Biochemist: The target is a PIN domain-containing protein from Pseudomonadota: MTGALIDNDVLYKTAAFGVLGKMMASGPFRVQHYSMLGAAKYMITKRLTKRPPARGSSSALAEFEAAIAAISVLEPTDEEIRFAATLEFLAQELNLELDGGESILCAILLNRKSDYIFTGDKRAIRAVSGLLAQDNTLGLSEKIVCLEQIFMWLIQHADSTEVRTAICAEPTVDKSLANCFSCLSPTVQIESWREGLNSHIEDLKQRAPGVLATHN

The starting minibinder is: DPYEQYLLFKLERRRIRSLFEEFYFYVRDHPVSKEVKKDILKIVDIYEDLFDKQFEIVLEAFKSEKMPKEKEFLEKKYKKYKKEFKELKEDIK

Predicted structure:
């Protein structure tokens, strides 16, 4: 059973767009099981309340709480926390930006042999690539699914018009995605959306080699 | 061992944060009196003081072992965690 660990960035943005349930149902990279850290519920609830999307915080929170009922809450083991600390110190030595939530997700993925981490944090993705370059035995090769890959999957396996409508209704949630979907140019066709997403994915592959998932 | 002290520091931060988040959701989801909120915040302050003491233990361990890069990294983490606790306490209020 293919599983993904969802970081707070992806949880927040997909909830704010109103597509978190749609993402989970479409199963990017054939993911069937989703997990999150315990702090995610608080962090996303806070963010949606204090910085509500244009559609309003009440609707977004209700949708978020409904969707996360199907998400497993992870508690890291002492061994996983120890390994995360090792990753944090290595990242610091290499001048890489890896925060405590991301190091824990990496440690959990490696210890439990999870399939993917979903994250849109490009600093974290580059940091994971830097760690892999330093020690290619870490098992982090092709374990990251970025936000652009998630939305590439959504326009290919869900209603692409609904997806674009959701993103363009919330242009301040992720400006890069708003640009990819041509929110200011309503006559642009889906081929342009795919090209925009692919351009970002390829740029990220070049800046962070080895860590993006390649499976369709 | 300074790395073992750092591990304990990370464990304490996670435990305390989990407790504070449970208090936040409890206060949000239940009609609690101002007096109960005040008592909750007193408990929060006690645990934060224990966390500060654990920080000093790790800081001293890194200083004694002459680990200046790790000391600087610890100090950055501590400032971040204190900010997180401050925001969480405001959210409980």
């Amino acid at each position: 059973m293919t599983g993904a660990l969802i970081d707070n960035d992806v949880l927040y943005k997909t909830a704010a767009f109103g597509v978190l349930g749609k993402m989970m149902a479409s199963g990017p990279f054939r993911v069937q099981h989703y997990s999150m850290l315990g702090a995610a519920k608080y962090m996303i609830t806070k963010r949606l309340t204090k910085r509500p999307p244009a559609r309003g915080s009440s609707s977004a929170l209700a949708e978020f709480e409904a969707a996360i009922a199907a998400i497993s809450v992870l508690e890291p083991t002492d061994e996983e926390i120890r390994f995360a600390a090792t990753l944090e110190f290595l990242a610091q030595e290499l001048n890489l930006e890896l925060d405590g939530g991301e190091s824990i997700l990496c440690a959990i993925l490696l210890n439990r042999k999870s399939d993917y981490i979903f994250t849109g944090d490009k600093r974290a993705i580059r940091a994971v690539s830097g760690l892999l370059a330093q020690d290619n035995t870490l098992g982090l090769s092709e374990k990251i699914v970025c936000l652009e890959q998630i939305f590439m999957w959504l326009i290919q396996h869900a209603d692409s018009t609904e997806v674009r409508t959701a993103i363009c209704a919330e242009p301040t949630v992720d400006k890069s995605l708003a640009n990819c979907f041509s929110c200011l140019s309503p006559t642009v066709q889906i081929e342009s959306w795919r090209e925009g997403l692919n351009s970002h994915i390829e740029d990220l592959k070049q800046r962070a080699p080895g860590v993006l998932a390649t499976h369709n | 061992d300074p790395y073992e002290q750092y591990l304990l520091f990370k464990l304490e931060r996670r435990r305390i944060r989990s407790l504070f988040e449970e208090f936040y959701f409890y206060v949000r989801d239940h009609p609690v009196s101002k007096e109960v909120k005040k008592d909750i915040l007193k408990i929060v302050d006690i645990y934060e003081d224990l966390f500060d003491k654990q920080f000093e233990i790790v800081l001293e361990a890194f200083k004694s072992e002459k680990m200046p890069k790790e000391k600087e990294f610890l100090e950055k983490k501590y400032k971040k965690y204190k900010k997180e606790f401050k925001e969480l306490k405001e959210d409980i209020k």

All structures and binding outcomes here come from computation, not from experiment.

What happens with tyrosine in place of the binder's Asp91?

Structural biologist: The design ranks far lower. Asp91 makes a hydrogen bond to target Tyr42 and a salt bridge to target Lys50. Losing that carboxylate may be costly, but the variant cannot be placed reliably, so its contacts are unknown.

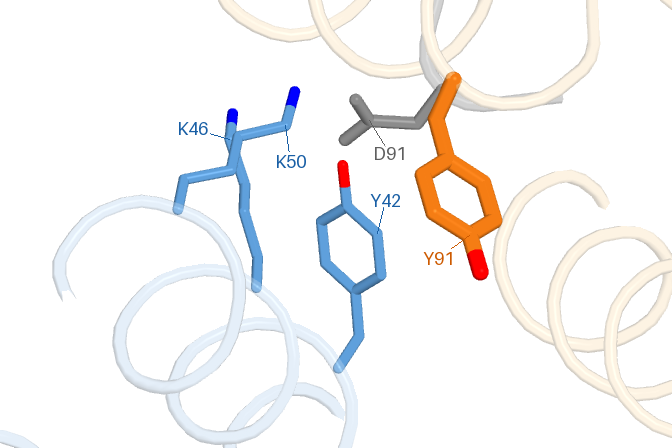
Tyrosine (orange) in place of Asp91 (gray), overlaid on the earlier pose, with target Tyr42, Lys46 and Lys50 (blue). Dashes in these pictures mark polar contacts in a single prediction; a bond that most other predictions lack is treated as absent in the text.

Biochemist: What about methionine in place of Tyr6, with isoleucine in place of both Phe25 and Phe73?

Structural biologist: Together they are predicted to destabilize the complex greatly. Originally, Phe25 lies against target Lys41 and Tyr42, while Tyr6 and Phe73 meet target Glu88 and Phe89. No dependable pose emerges without these rings, and none can be singled out.

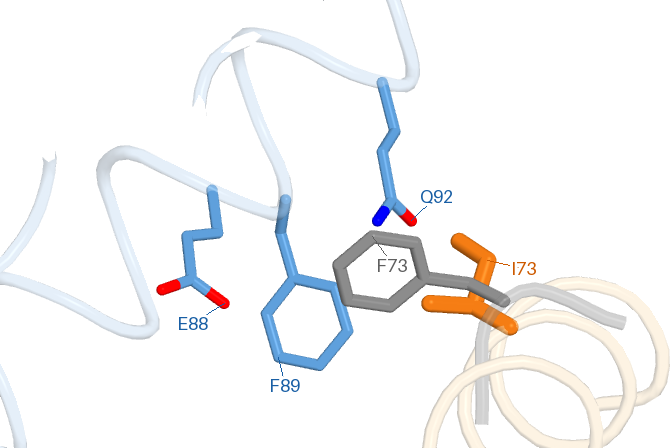
Isoleucine in place of Phe73, with target Glu88, Phe89 and Gln92.

Biochemist: And phenylalanine in place of Tyr3?

Structural biologist: It ranks about level, so the starting design remains the incumbent. The ring keeps target Phe89 and adds target Arg82, Ala85 and Thr86. Losses elsewhere, including binder Asp91's bridge to target Lys50, may offset that.

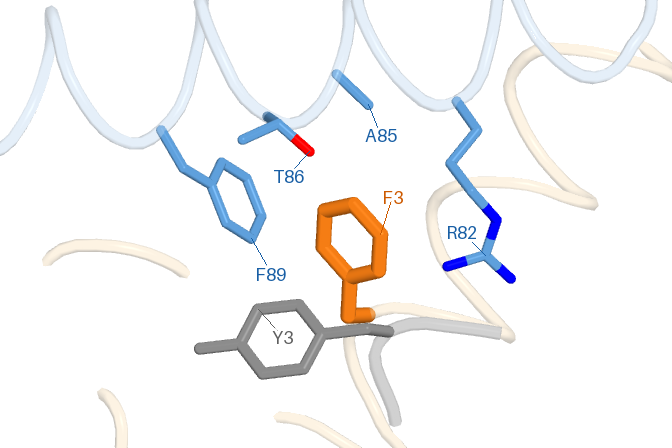
Phenylalanine in place of Tyr3, with target Arg82, Ala85, Thr86 and Phe89.

Biochemist: How does valine in place of Leu7 fare?

Structural biologist: It ranks higher and becomes the incumbent. On the binder's first helix, leucine touches target Ile81 and Arg82, whereas the shorter valine keeps only Arg82. The contacts don't explain the gain.

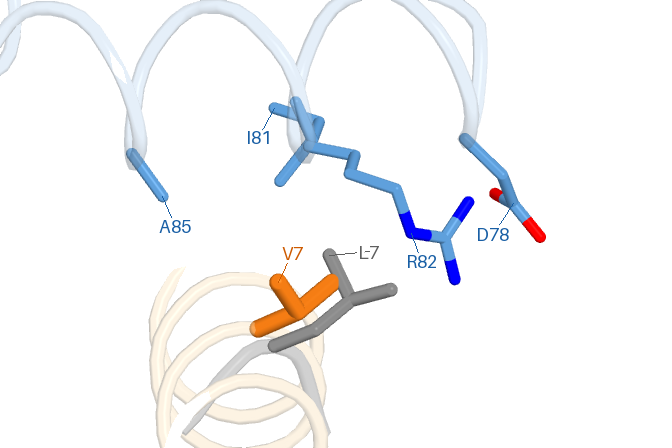
Valine in place of Leu7, with target Asp78, Ile81, Arg82 and Ala85.

Biochemist: What does tyrosine in place of Glu70 do?

Structural biologist: The ranking hardly moves, and the incumbent stays. Glu70, on the third helix, touches target Phe89 but sits near the similarly charged target Glu93. Tyrosine makes no lasting contact, so relief from repulsion may cancel lost packing.

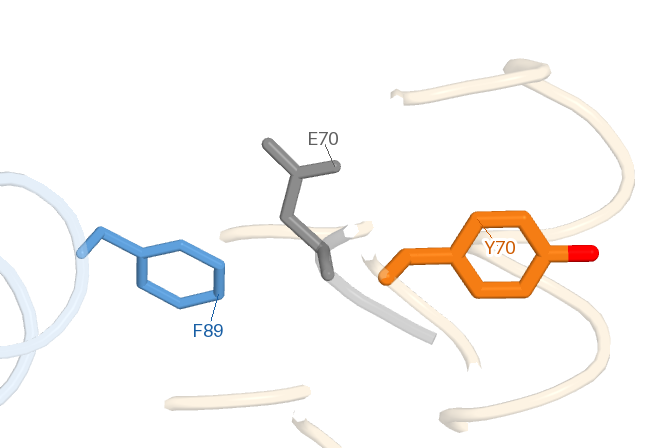
Tyrosine in place of Glu70, with target Phe89.

Biochemist: Suppose we have tryptophan in place of both Tyr3 and Leu88, and asparagine in place of Phe73?

Structural biologist: That ranks far below the incumbent. Trp3 still meets target Phe89, but Asn73 loses target Glu88 and Phe89, and Trp88 only grazes target Tyr42, where leucine sits snugly. The first helix also sheds contacts. Poorer packing is a plausible cause, though the substitutions aren't separated.

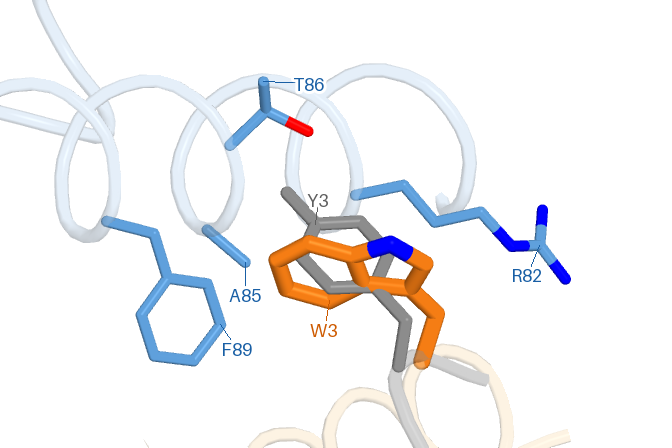
Tryptophan in place of Tyr3, with target Arg82, Ala85, Thr86 and Phe89.

Biochemist: And phenylalanine in place of Glu87?

Structural biologist: Predicted stability is essentially unchanged, so it isn't kept. A salt bridge to target Lys46 gives way to a glancing contact, suggesting that this bridge is dispensable.

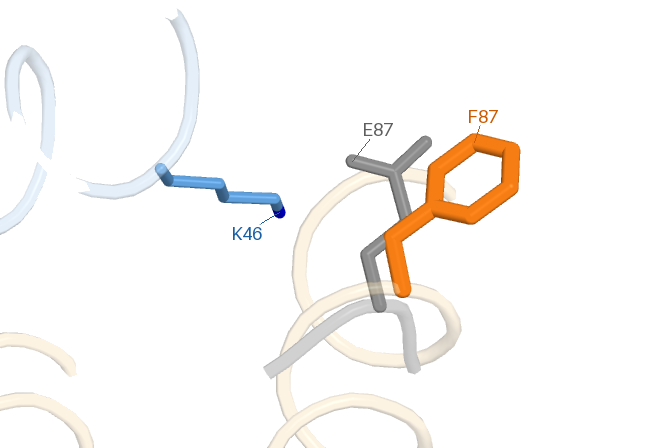
Phenylalanine in place of Glu87, with target Lys46.

Biochemist: What about glutamine in place of Lys10 and isoleucine in place of Leu11?

Structural biologist: The pair is predicted to stabilize the complex greatly and joins Val7 in the incumbent. Lys10 lies along target Ile81 and Ala85 and pairs with target Glu88, while Gln10 merely brushes Ile81. Ile11 keeps leucine's contacts with target Asp78 and Ile81. Perhaps isoleucine fits better, or lysine's charge is costly to bury, but the contacts settle neither idea.

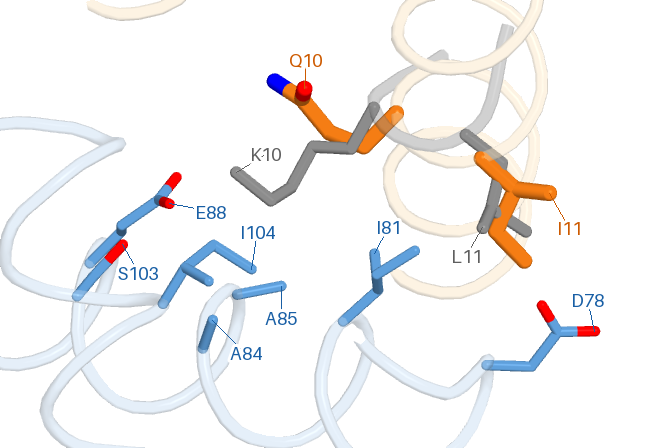
Glutamine in place of Lys10 and isoleucine in place of Leu11, with target Asp78, Ile81, Ala85 and Glu88.

Biochemist: How about valine in place of Arg14?

Structural biologist: It ranks alongside the incumbent, which stays. Both side chains touch target Ile81, and valine trades target Ile104 for Pro76. These partners are nonpolar, so arginine's charge seems unnecessary.

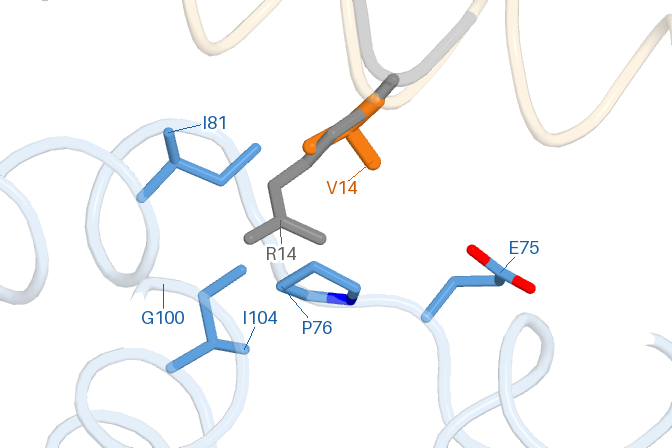
Valine in place of Arg14, with target Pro76, Ile81 and Ile104.

Biochemist: And histidine in place of Lys77?

Structural biologist: This ranks lower and is dropped. Lysine reaches from the third helix to form a salt bridge with target Glu88. Histidine, shorter and mostly neutral, scarcely reaches it, which probably accounts for the decline.

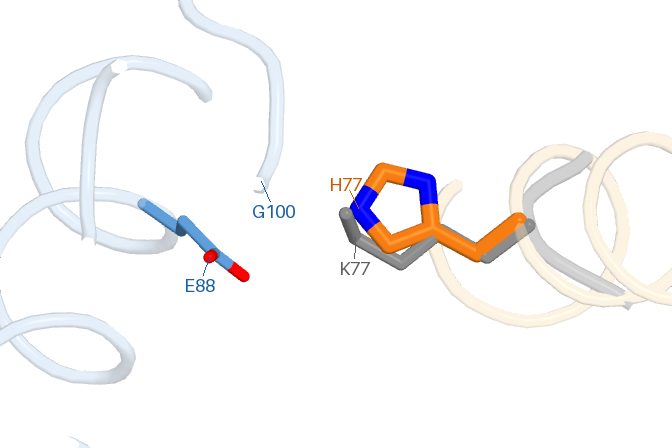
Histidine in place of Lys77, with target Glu88 and Gly100.

Biochemist: What comes of phenylalanine in place of Gln10, aspartate in place of Phe25 and glutamate in place of Arg28?

Structural biologist: They are predicted to destabilize the complex severely. Phe10 gains a broad surface including target Ile81, Ala85 and Ile104, and Glu28 pairs with target Lys41, though near the acidic target Glu65. But Asp25 gives up the ring's hold on target Lys41 and Tyr42, and binder Ile11 loses target Asp78 and Ile81. Those losses may outweigh the gains.

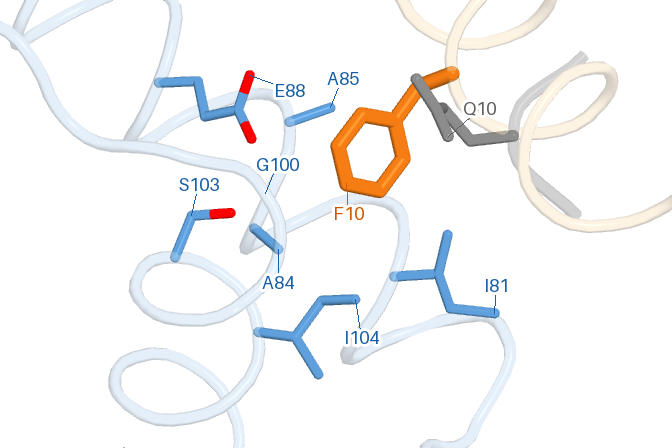
Phenylalanine in place of Gln10, with target Ile81, Ala84, Ala85, Glu88 and Ile104.

Biochemist: And arginine in place of Gln10, valine in place of Glu21 and tyrosine in place of Phe73?

Structural biologist: The result is roughly a tie, leaving the incumbent in place. Arg10 and Tyr73 make polar bonds to target Glu88 while binder Tyr6 and Lys77 lose theirs, which looks like an exchange of partners. Val21 retains target Tyr42 but not Ala39.

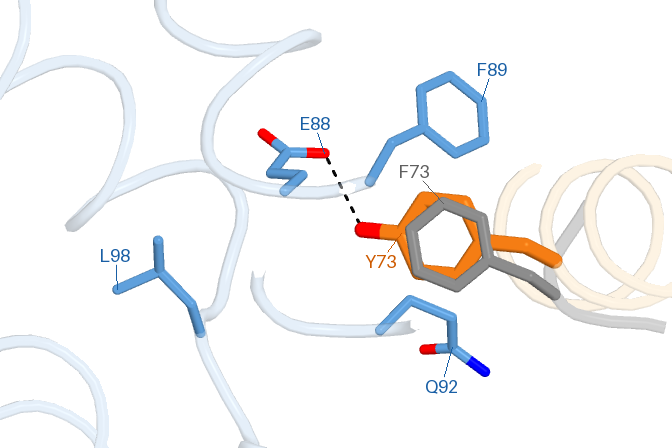
Tyrosine in place of Phe73, with target Glu88, Phe89 and Gln92.

Biochemist: What about glutamine in place of Val7, with methionine in place of both Arg14 and Glu21?

Structural biologist: This design ranks higher and takes over as incumbent. Gln7 stays against target Arg82 and adds hydrogen bonds to it and to target Thr86, although binder Glu4 loses its bridge to Arg82. Met14 keeps target Ile81 and Ile104, and Met21 keeps target Ala39 and Tyr42. Uncharged chains plausibly suit those largely nonpolar patches, but the credit belongs to the set.

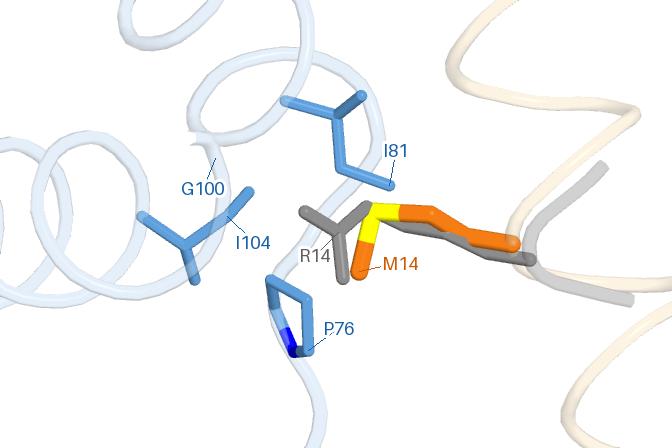
Methionine in place of Arg14, with target Pro76, Ile81 and Ile104.

Biochemist: How about arginine in place of Gln10, with tyrosine in place of both Glu70 and Phe73?

Structural biologist: They are predicted to destabilize the complex. Arg10 bridges to target Glu88, Tyr70 adds a hydrogen bond to target Glu93, and Tyr73 keeps target Phe89 and Gln92. Binder Met14 shifts from target Ile104 to Pro76, but no contact clearly explains the decline.

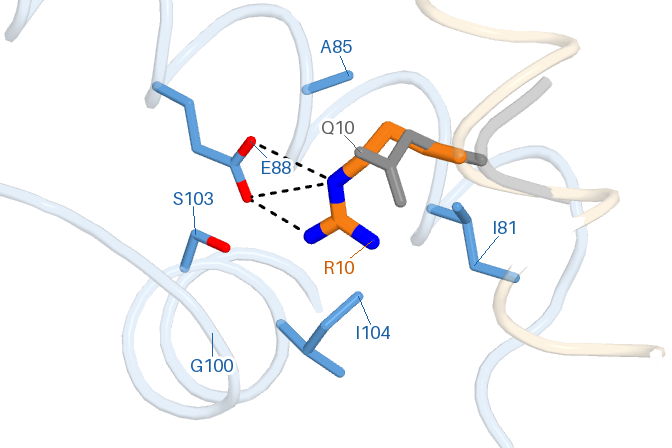
Arginine in place of Gln10, with target Ile81, Ala85 and Glu88.

Biochemist: And serine in place of Met14, with isoleucine in place of both Glu70 and Asp91?

Structural biologist: The design ranks much lower. Little Ser14 loses target Ile104 and only skims Ile81, while Ile70 preserves the contact with target Phe89. Ile91 touches target Tyr42 but cannot reproduce aspartate's hydrogen bond to it or its bridge to target Lys46. Losses at either 14 or 91 could be responsible.

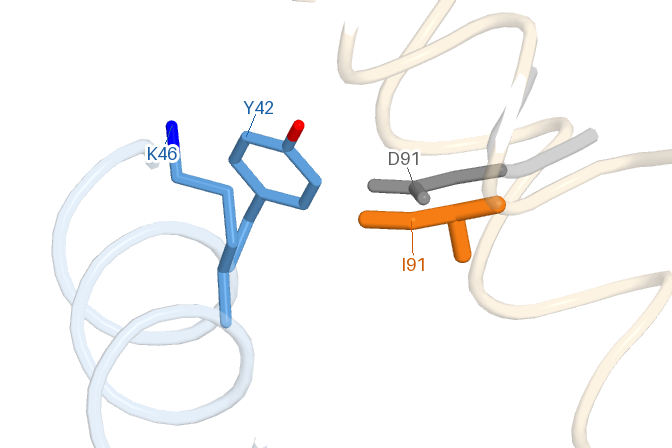
Isoleucine in place of Asp91, with target Tyr42 and Lys46.

Biochemist: What about phenylalanine in place of both Tyr3 and Leu88, plus arginine in place of Gln10?

Structural biologist: It ranks lower than the incumbent. Phe3 and Phe88 keep target Phe89 and Tyr42, respectively, and Arg10 bonds to target Glu88 and Ser103. Binder Asp91, however, loses its hydrogen bond to target Tyr42, which may contribute.

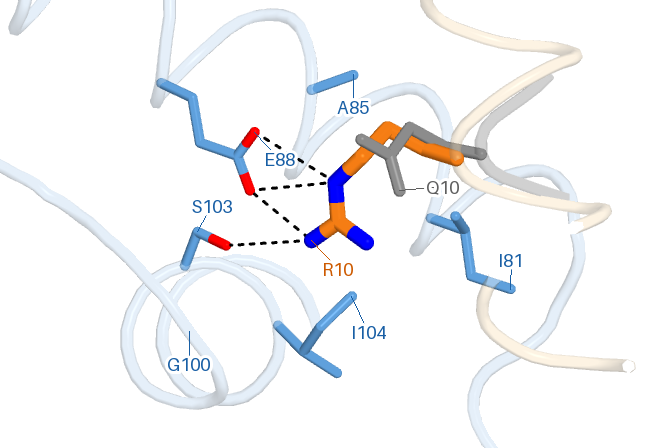
Arginine in place of Gln10, with target Ala85, Glu88 and Ser103.

Biochemist: And phenylalanine in place of Tyr6, leucine in place of Phe62 and alanine in place of Glu70?

Structural biologist: A large destabilization is predicted. All three original residues touch target Phe89, and Tyr6 also hydrogen-bonds to target Glu88. The binder now sits differently, with Phe6 and Leu62 making no persistent contact and Ala70 just grazing Phe89. That cluster probably helps set the pose.

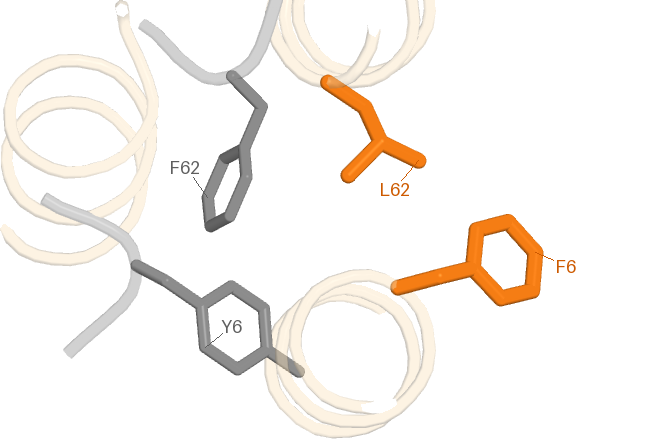
Phenylalanine in place of Tyr6 and leucine in place of Phe62, with the earlier binder overlaid on the new pose.

Biochemist: Which design is best overall?

Structural biologist: The one carrying Gln7, Gln10, Ile11, Met14 and Met21. It ranks far higher than the start, and its interface is predicted with confidence: DPYEQYQLFQIERMRIRSLFMEFYFYVRDHPVSKEVKKDILKIVDIYEDLFDKQFEIVLEAFKSEKMPKEKEFLEKKYKKYKKEFKELKEDIK

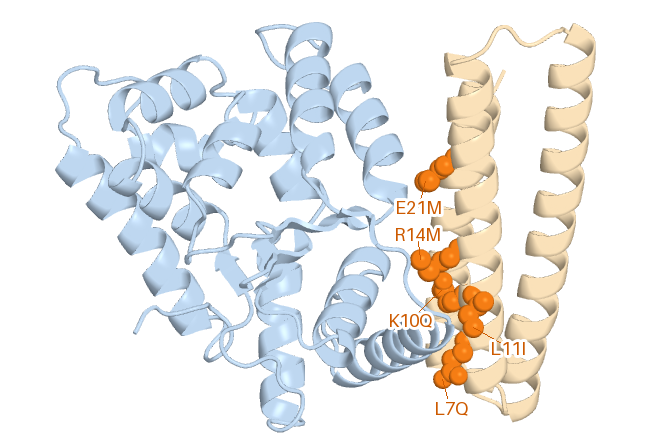
The final complex, with the target pale blue, the binder pale orange and side chains that differ from the start as orange spheres.

Biochemist: What does this target want from a binder?

Structural biologist: The predictions favor aromatic rings around target Phe89, supplied by binder Tyr3, Tyr6, Phe62 and Phe73, with Tyr6's hydroxyl and Lys77's charge engaging target Glu88. Near target Ile81, they favor nonpolar Ile11 and Met14 alongside neutral Gln10, with Gln7 hydrogen-bonding to target Arg82 and Thr86, though these gains come in groups. Around target Tyr42, they favor packing from binder Met21, Tyr24, Phe25 and Leu88, plus Asp91's carboxylate.

Designs that strip the rings from binder positions 25, 62 or 73, replace Asp91 or put histidine at 77 all rank lower. Extra salt bridges are no guarantee either: arginine at binder position 10 consistently reaches target Glu88, yet no design carrying it overtakes its incumbent.